Designing a nanobody against a Fundidesulfovibrio VOC domain-containing protein

The target is a VOC domain-containing protein from Fundidesulfovibrio: MSAVSLTPNLMVENVHRAAAFWCGLLGFTFRMGVDSARGFHQALDPGADLVYAQFVSGSCEVMVQRRDSLGGELPLLAGRPTGGAFTLYLQVDDLEALHARLKDAVTTVKGPETAFYGMREWYVTDPDGTVVCLAQPAGA

The starting nanobody, numbered sequentially rather than by antibody convention: DVQLQASGGGSVQAGGSLRLSCVASQNIDNFLAIGWYRQVPGSQRERVALIYGDRIEYAGSVEGRFTISRDNAKNSIYLQMNNLKPEDSAVYYCRAVYLKSYWGQGTQVTVSS

Predicted starting complex, target first:
Amino acid sequence: MSAVSLTPNLMVENVHRAAAFWCGLLGFTFRMGVDSARGFHQALDPGADLVYAQFVSGSCEVMVQRRDSLGGELPLLAGRPTGGAFTLYLQVDDLEALHARLKDAVTTVKGPETAFYGMREWYVTDPDGTVVCLAQPAGA
Amino acid sequence: DVQLQASGGGSVQAGGSLRLSCVASQNIDNFLAIGWYRQVPGSQRERVALIYGDRIEYAGSVEGRFTISRDNAKNSIYLQMNNLKPEDSAVYYCRAVYLKSYWGQGTQVTVSS
């Protein structure tokens, strides 16, 4: 058997704040969302009470789901802090331009700095504490 | 589009207090980040205080003296500035980050010796 795809589904407190991070800051595209009445949205409506959304950039996909919706489906997760004990490693095409634009709008965990394995890396958090490493080959 | 209206600036003697307000035209709970920035003529804007998700961050020069807060029911963001110093004199701007950055028009704070 071979895997077909892998997509993180992140627990969030507010889907619109997540969209501001993934779409507004990182340039992902909102593909669809689901509201609390099980309505489907193909465009981001600031007035919608969204419980789930999909964000895409090329072959990259991230899903987010609000705590009450995800915790209702999976009670094991209901009381956990958001953010988890993992990182998302996101290679980008111009880290220095992204850093210059975003450094005053996000929380920096570490960097930018060059790792010993030749990657320029900038660790940030999203609004729910998920750690995202924005990365690019050094000298690229 | 998000519109931000800043107010509450003025003149005060050193040691005094001011409270800045910023009213947003949309639900501020949806914003990624909400903050206060300040600028002295000839310098770049510097971040003073930030609410980012559930975290609050302050510039070291104001920590312990300034408090950022919000009132979601009023779509309002506040900066309580205590024990003001002449070096706090600047134009203060509120900023909201949603699908892009939005800025208030600025409010002047002047602290005299």
């Amino acid at each position: 058997m071979s895997a077909v795809s892998l997509t993180p589904n992140l627990m969030v407190e507010n889907v619109h704040r997540a969209a501001a991070f993934w779409c507004g800051l990182l340039g992902f595209t909102f593909r669809m969302g689901v509201d609390s009445a099980r309505g489907f949205h193909q465009a981001l409506d600031p007035g919608a009470d969204l419980v789930y959304a999909q964000f895409v950039s090329g072959s990259c996909e991230v899903m987010v789901q609000r705590r009450d919706s995800l915790g209702g489906e999976l009670p094991l997760l209901a009381g956990r802090p958001t953010g988890g004990a993992f990182t998302l490693y996101l290679q980008v095409d111009d880290l220095e331009a992204l850093h210059a634009r975003l450094k005053d709008a996000v929380t920096t965990v570490k960097g930018p700095e060059t790792a010993f394995y030749g990657m320029r890396e900038w660790y940030v958090t999203d609004p729910d504490g998920t750690v995202v490493c924005l990365a690019q080959p050094a000298g690229a | 589009d998000v519109q931000l209206q800043a107010s509450g600036g003025g003149s005060v003697q050193a040691g005094g207090s001011l409270r800045l307000s910023c009213v947003a035209s949309q639900n501020i709970d949806n914003f990624l980040a909400i903050g206060w920035y300040r600028q002295v003529p000839g310098s770049q804007r510097e971040r003073v205080a930030l609410i980012y998700g559930d975290r609050i961050e302050y510039a070291g020069s104001v920590e312990g003296r300034f408090t950022i807060s919000r009132d979601n029911a009023k779509n309002s963001i506040y900066l309580q500035m205590n024990n003001l110093k002449p070096e706090d004199s600047a134009v203060y701007y509120c900023r909201a980050v949603y699908l892009k950055s939005y800025w208030g028009q600025g409010t002047q704070v002047t602290v005299s010796s």

All structures and outcomes here are computed predictions, with no experiment behind them.

Problem. Binder Gly53 grazes target Arg17 and Pro127, while binder Tyr98 hydrogen-bonds to target His16 and rests against it, Ala20 and Pro46. What do G53Y and Y98L do?

Solution. The variant greatly underperforms the starting design, our first incumbent, in silico. No reliable pose emerges; crowding at 53 or losing the ring at 98 could be responsible.

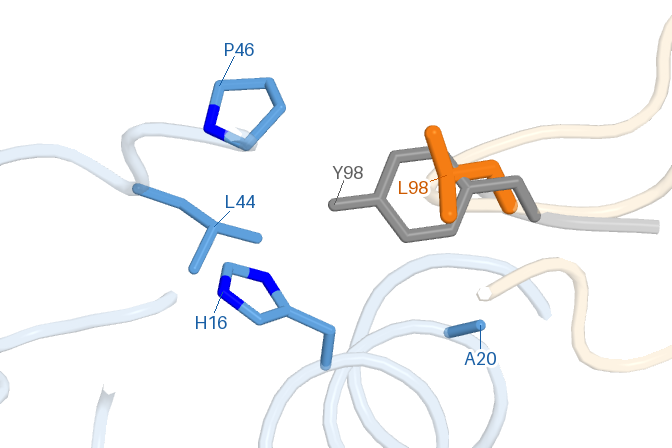
Y98L beside target His16, Ala20 and Pro46, with the old side chain gray, the new orange and the target blue. Throughout, dashed lines are the polar contacts of just the one model drawn; the discussion ignores those that don't recur across predictions.

Problem. Binder Leu32 nestles among target Ala20, Phe21, Leu25 and Pro127. Binder Tyr52 lies against target Val106, Thr107 and Asp126 and hydrogen-bonds to the Thr125 backbone. How do L32E and Y52A fare?

Solution. They underperform badly, leaving the binder's placement uncertain. Burying a charge in a greasy pocket is probably costly, as is removing a broad ring.

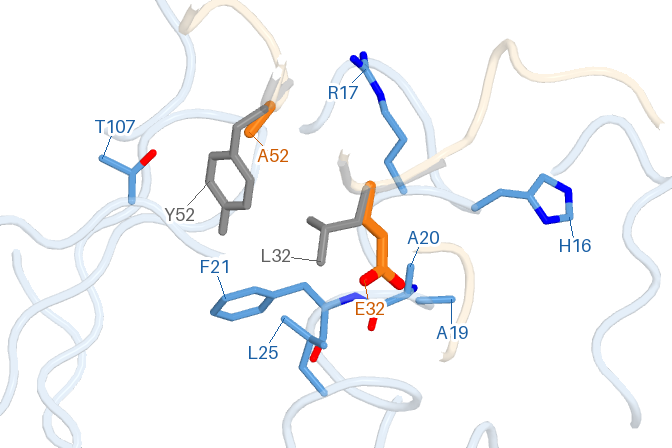
Y52A and L32E overlaid on the incumbent's pose, near target Phe21, Leu25 and Thr107.

Problem. Binder Asp54 forms a salt bridge with target Arg17, and binder Leu99 leans on target Leu44. What follows from D54E and L99Q?

Solution. This pair underperforms by a wide margin. Glu54 keeps the bridge, but Gln99 merely brushes target Gly24. Binder Arg95 gains target Ala105, while binder Asp29 and Asn30 lose hydrogen bonds to target Asn14 and Pro46, respectively. The missing leucine contact may contribute.

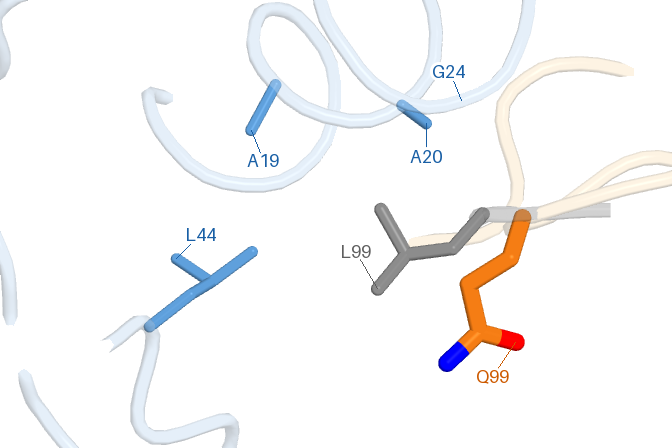
L99Q with target Gly24 and Leu44.

Problem. Suppose Y52R and Y98I replace the tyrosines lying on target Val106 and His16, respectively. What happens?

Solution. The design heavily underperforms and has no dependable pose. Presumably neither replacement reproduces a flat ring tipped with a hydroxyl.

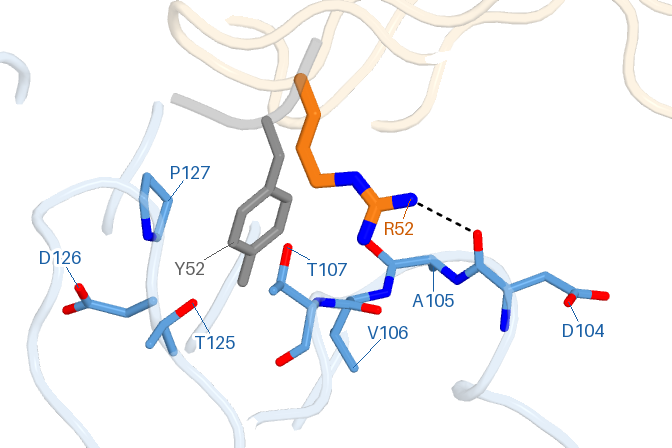
Y52R with target Val106, Thr107, Thr125 and Asp126.

Problem. Binder Asn30 touches target His16 and hydrogen-bonds to target Asn14 and the Pro46 backbone. What about N30D, with L99V at the contact with target Leu44?

Solution. The variant underperforms severely and cannot be placed with confidence. Aspartate's side chain cannot donate a hydrogen bond and valine has less reach; either might matter.

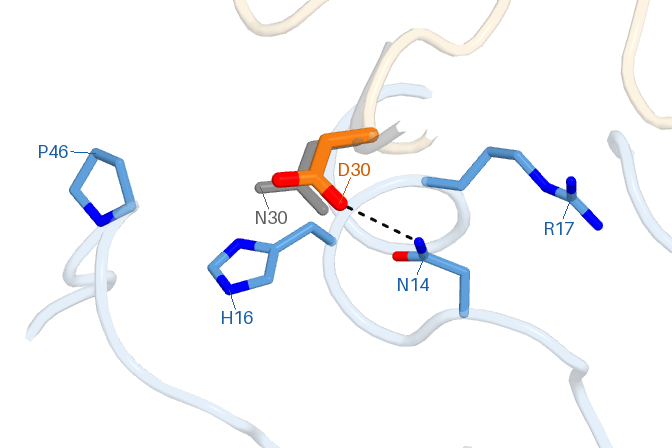
N30D with target Asn14, His16 and Pro46.

Problem. Binder Asp29 hydrogen-bonds to target Asn14 through backbone and side chain. How does D29W do alongside L99S, again facing target Leu44?

Solution. It underperforms greatly, with no trustworthy pose to inspect. Tryptophan may be too bulky, or serine too small and polar.

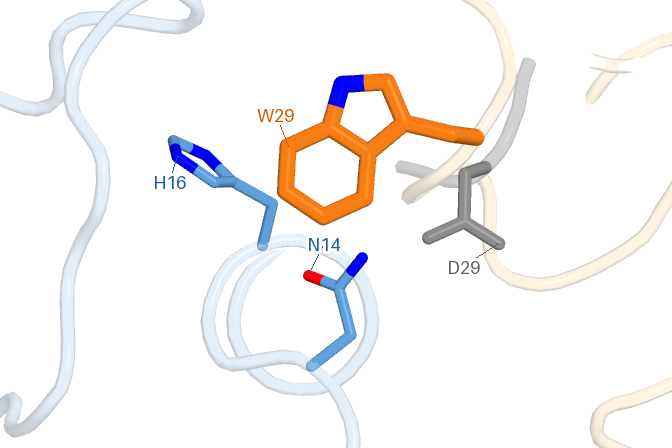
D29W overlaid on the incumbent's pose, near target Asn14 and His16.

Problem. D54R reverses the charge paired with target Arg17, and V97I enlarges a CDR3 valine that skims target Ala20 and Leu25. Which way does this round go?

Solution. The pair outperforms the incumbent in silico, and both swaps are kept. Ile97 settles against target Ala105, while Arg54 gives up the bridge and only grazes target Glu13 and Pro127. Added nonpolar packing may explain the gain, though neither swap is tested alone.

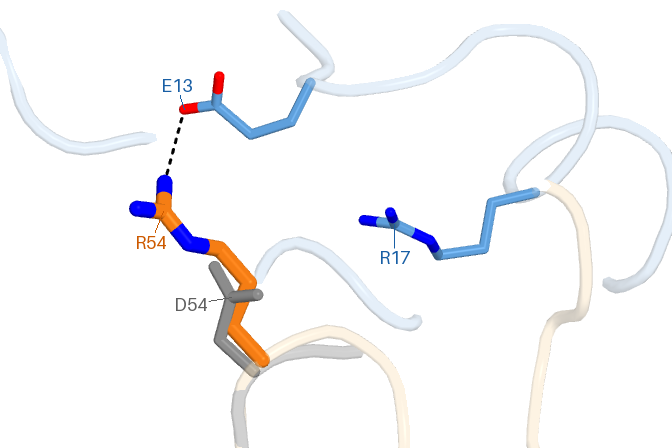
D54R with target Glu13 and Arg17.

Problem. What if L32N and L99K replace the leucines in the target's Phe21 pocket and against its Leu44?

Solution. The result far underperforms the new incumbent, and no convincing pose is found. Polar side chains probably suit these oily surfaces poorly.

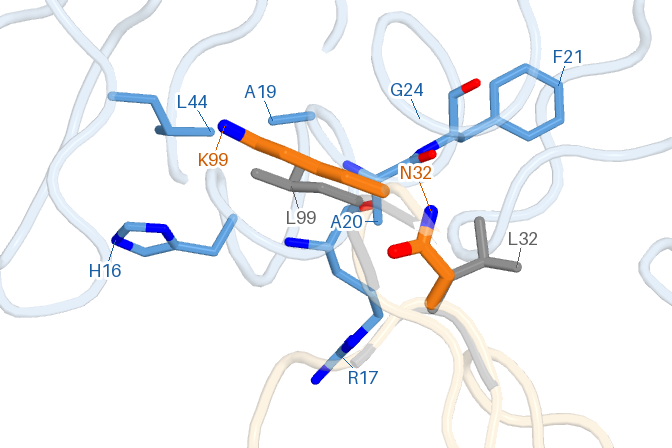
L32N and L99K overlaid on the incumbent's pose, near target Ala20, Phe21 and Leu44.

Problem. Binder Asn30 now engages target Asn14 and His16, while binder Arg55 just reaches target Thr107. What comes of N30Y and R55N?

Solution. They underperform sharply. Tyr30 lies against target His16 and Pro46, bonding to the latter's backbone, and Asn55 makes no lasting contact. Binder Tyr98 leaves target Pro46. Position 30 and the binder's Asp29 backbone both lose their bonds to target Asn14, suggesting that the larger ring displaces the loop.

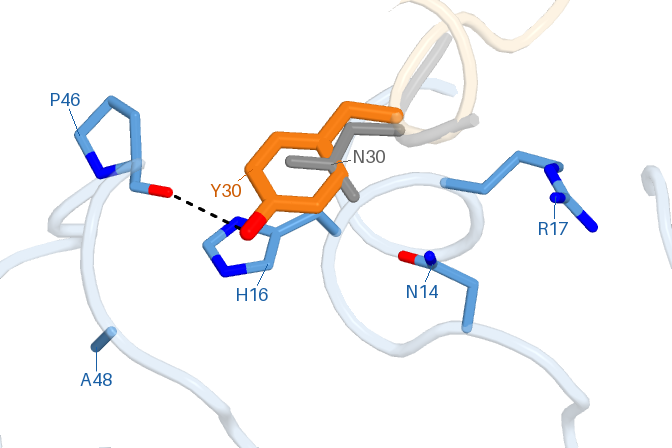
N30Y with target Asn14, His16 and Pro46.

Problem. N30Q lengthens that same asparagine, and Y52E replaces the ring spanning target Val106, Thr107, Thr125 and Asp126. What is the effect?

Solution. The variant underperforms. Gln30 keeps target His16 but bonds to the Pro46 backbone instead of Asn14, and Glu52 only hydrogen-bonds to target Thr107. Binder Tyr37 and Glu57 lose bonds to target Asp104 and Thr107, and binder Tyr98 leaves target Pro46. A polar link apparently cannot make up for these losses.

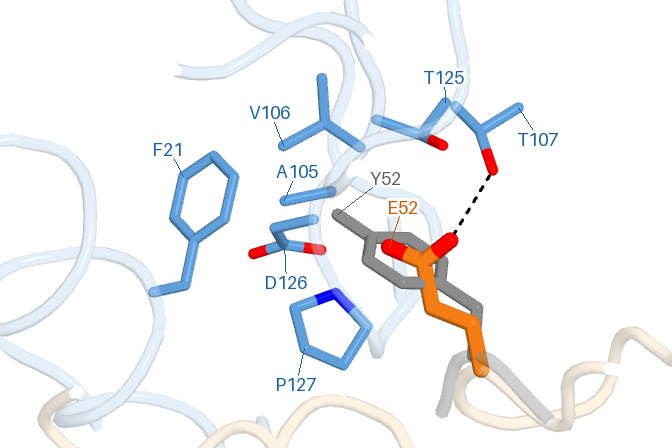
Y52E with target Val106, Thr107 and Asp126.

Problem. Binder Ala33 in CDR1 and Ile56 in CDR2 have no persistent contact with the target. What should we expect from A33G and I56P?

Solution. Together they outperform the incumbent and are carried forward. Neither new residue engages the target steadily, so their contacts offer no explanation. Glycine and proline may alter the loop shapes beside binder Leu32 and Glu57.

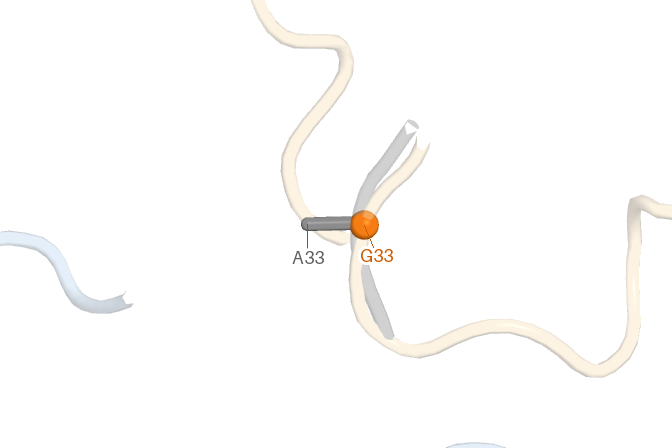
A33G, with no target residue close enough to draw.

Problem. Binder Asn30 now touches target His16 and bonds to target Asn14 and the Arg17 and Pro46 backbones. Binder Phe31 grazes target Arg17. How do N30D and F31W compare?

Solution. They underperform by a long way. Asp30 engages only target Asn14, and Trp31 remains marginal. Binder Asp29 loses hydrogen bonds to target Asn14 and Arg17. Disturbing CDR1 seems to outweigh gains elsewhere at target Val106, Thr107 and Pro127.

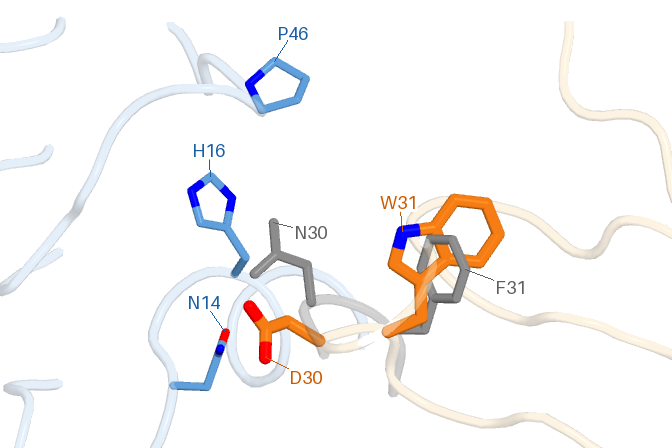
N30D and F31W with target Asn14, His16 and Pro46.

Problem. F31V shrinks the side chain grazing target Arg17, and I97L reshapes the one on target Ala105. What results?

Solution. This design greatly underperforms. Val31 still just brushes target Arg17, Leu97 moves to target Leu25, and binder Asp29 loses its bonds to target Asn14 and a salt bridge with Arg17. Branching at 97 may matter, or Phe31 may support its loop.

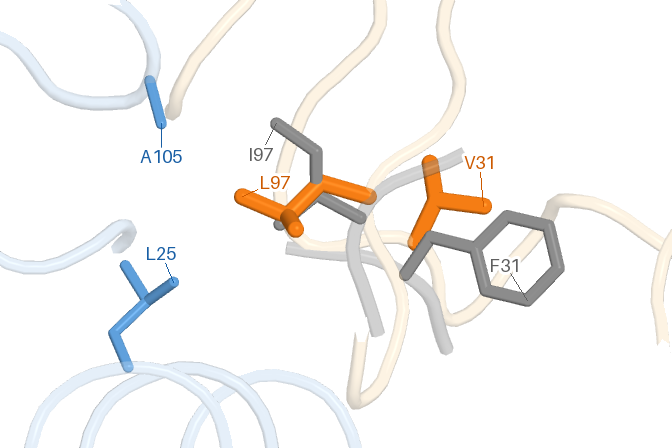
I97L and F31V with target Leu25 and Ala105.

Problem. Binder Leu32 sits against target Phe21, Leu25 and Pro127, and binder Tyr98 against target His16 and Ala20. Where do L32K and Y98D lead?

Solution. The variant underperforms drastically and finds no credible pose. Charged groups are probably expensive to bury on these largely nonpolar patches.

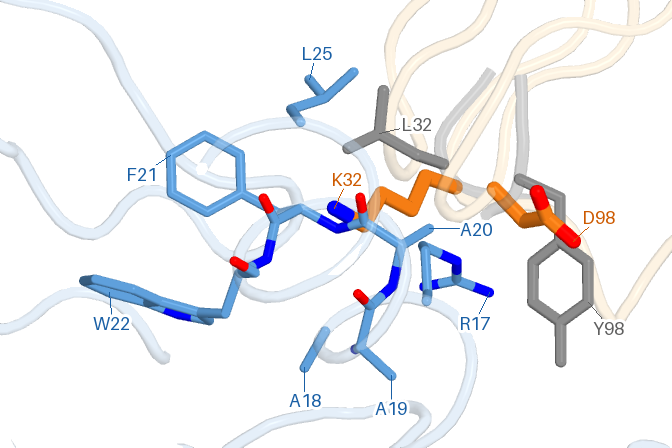
L32K and Y98D overlaid on the incumbent's pose, near target Ala20, Phe21 and Leu25.

Problem. Binder Ile28 and Ile34, both in CDR1, lack stable target contacts. What do I28L and I34E bring?

Solution. They outperform the incumbent in silico and are retained, although neither gains a steady contact. Binder Arg47 bonds to the target's Val106 backbone, and binder Arg54 and Glu57 press against target Arg17 and Thr107, respectively. Binder Asp29 loses its bonds to target Asn14 and its salt bridge, so those appear dispensable. The benefit may come from an indirect shift in fit.

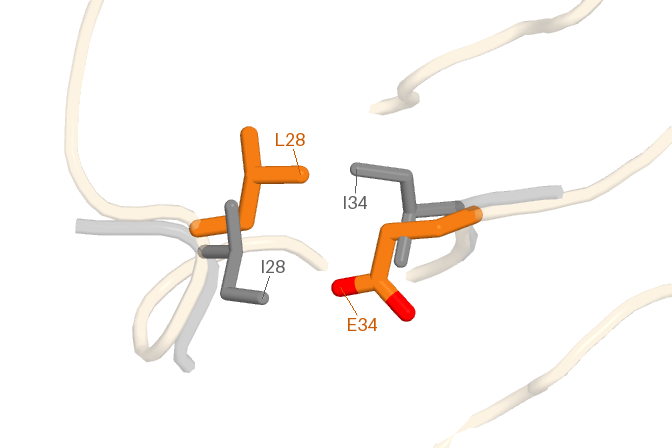
I28L and I34E, with no target residue close enough to draw.

The best design carries I28L, A33G, I34E, D54R, I56P and V97I, and far outperforms the start in silico: DVQLQASGGGSVQAGGSLRLSCVASQNLDNFLGEGWYRQVPGSQRERVALIYGRRPEYAGSVEGRFTISRDNAKNSIYLQMNNLKPEDSAVYYCRAIYLKSYWGQGTQVTVSS

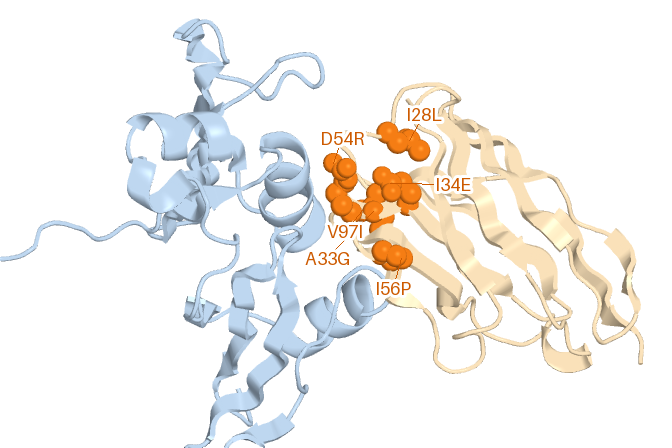
The final complex, with the target pale blue, the binder pale orange and the changed side chains as orange spheres.

What, then, does this target want? The predictions favor a nonpolar core: binder Leu32 among target Ala20, Phe21, Leu25 and Pro127, binder Ile97 on target Ala105, and binder Leu99 on target Leu44. They favor tyrosines that both pack and hydrogen-bond, at binder position 52 by target Val106 and Thr125 and at 98 by target His16, plus a short neutral amide at 30 for target Asn14. Binder Tyr37, Arg47 and Glu57 add polar links along the target's loop from Asp104 to Thr107.

The predictions discourage polar or charged replacements for those leucines, removing those rings, and enlarging or charging binder Asn30, while a salt bridge from 54 appears optional. Loop positions without target contacts are worth exploring. Because every round pairs its swaps, each preference at a single position remains an inference.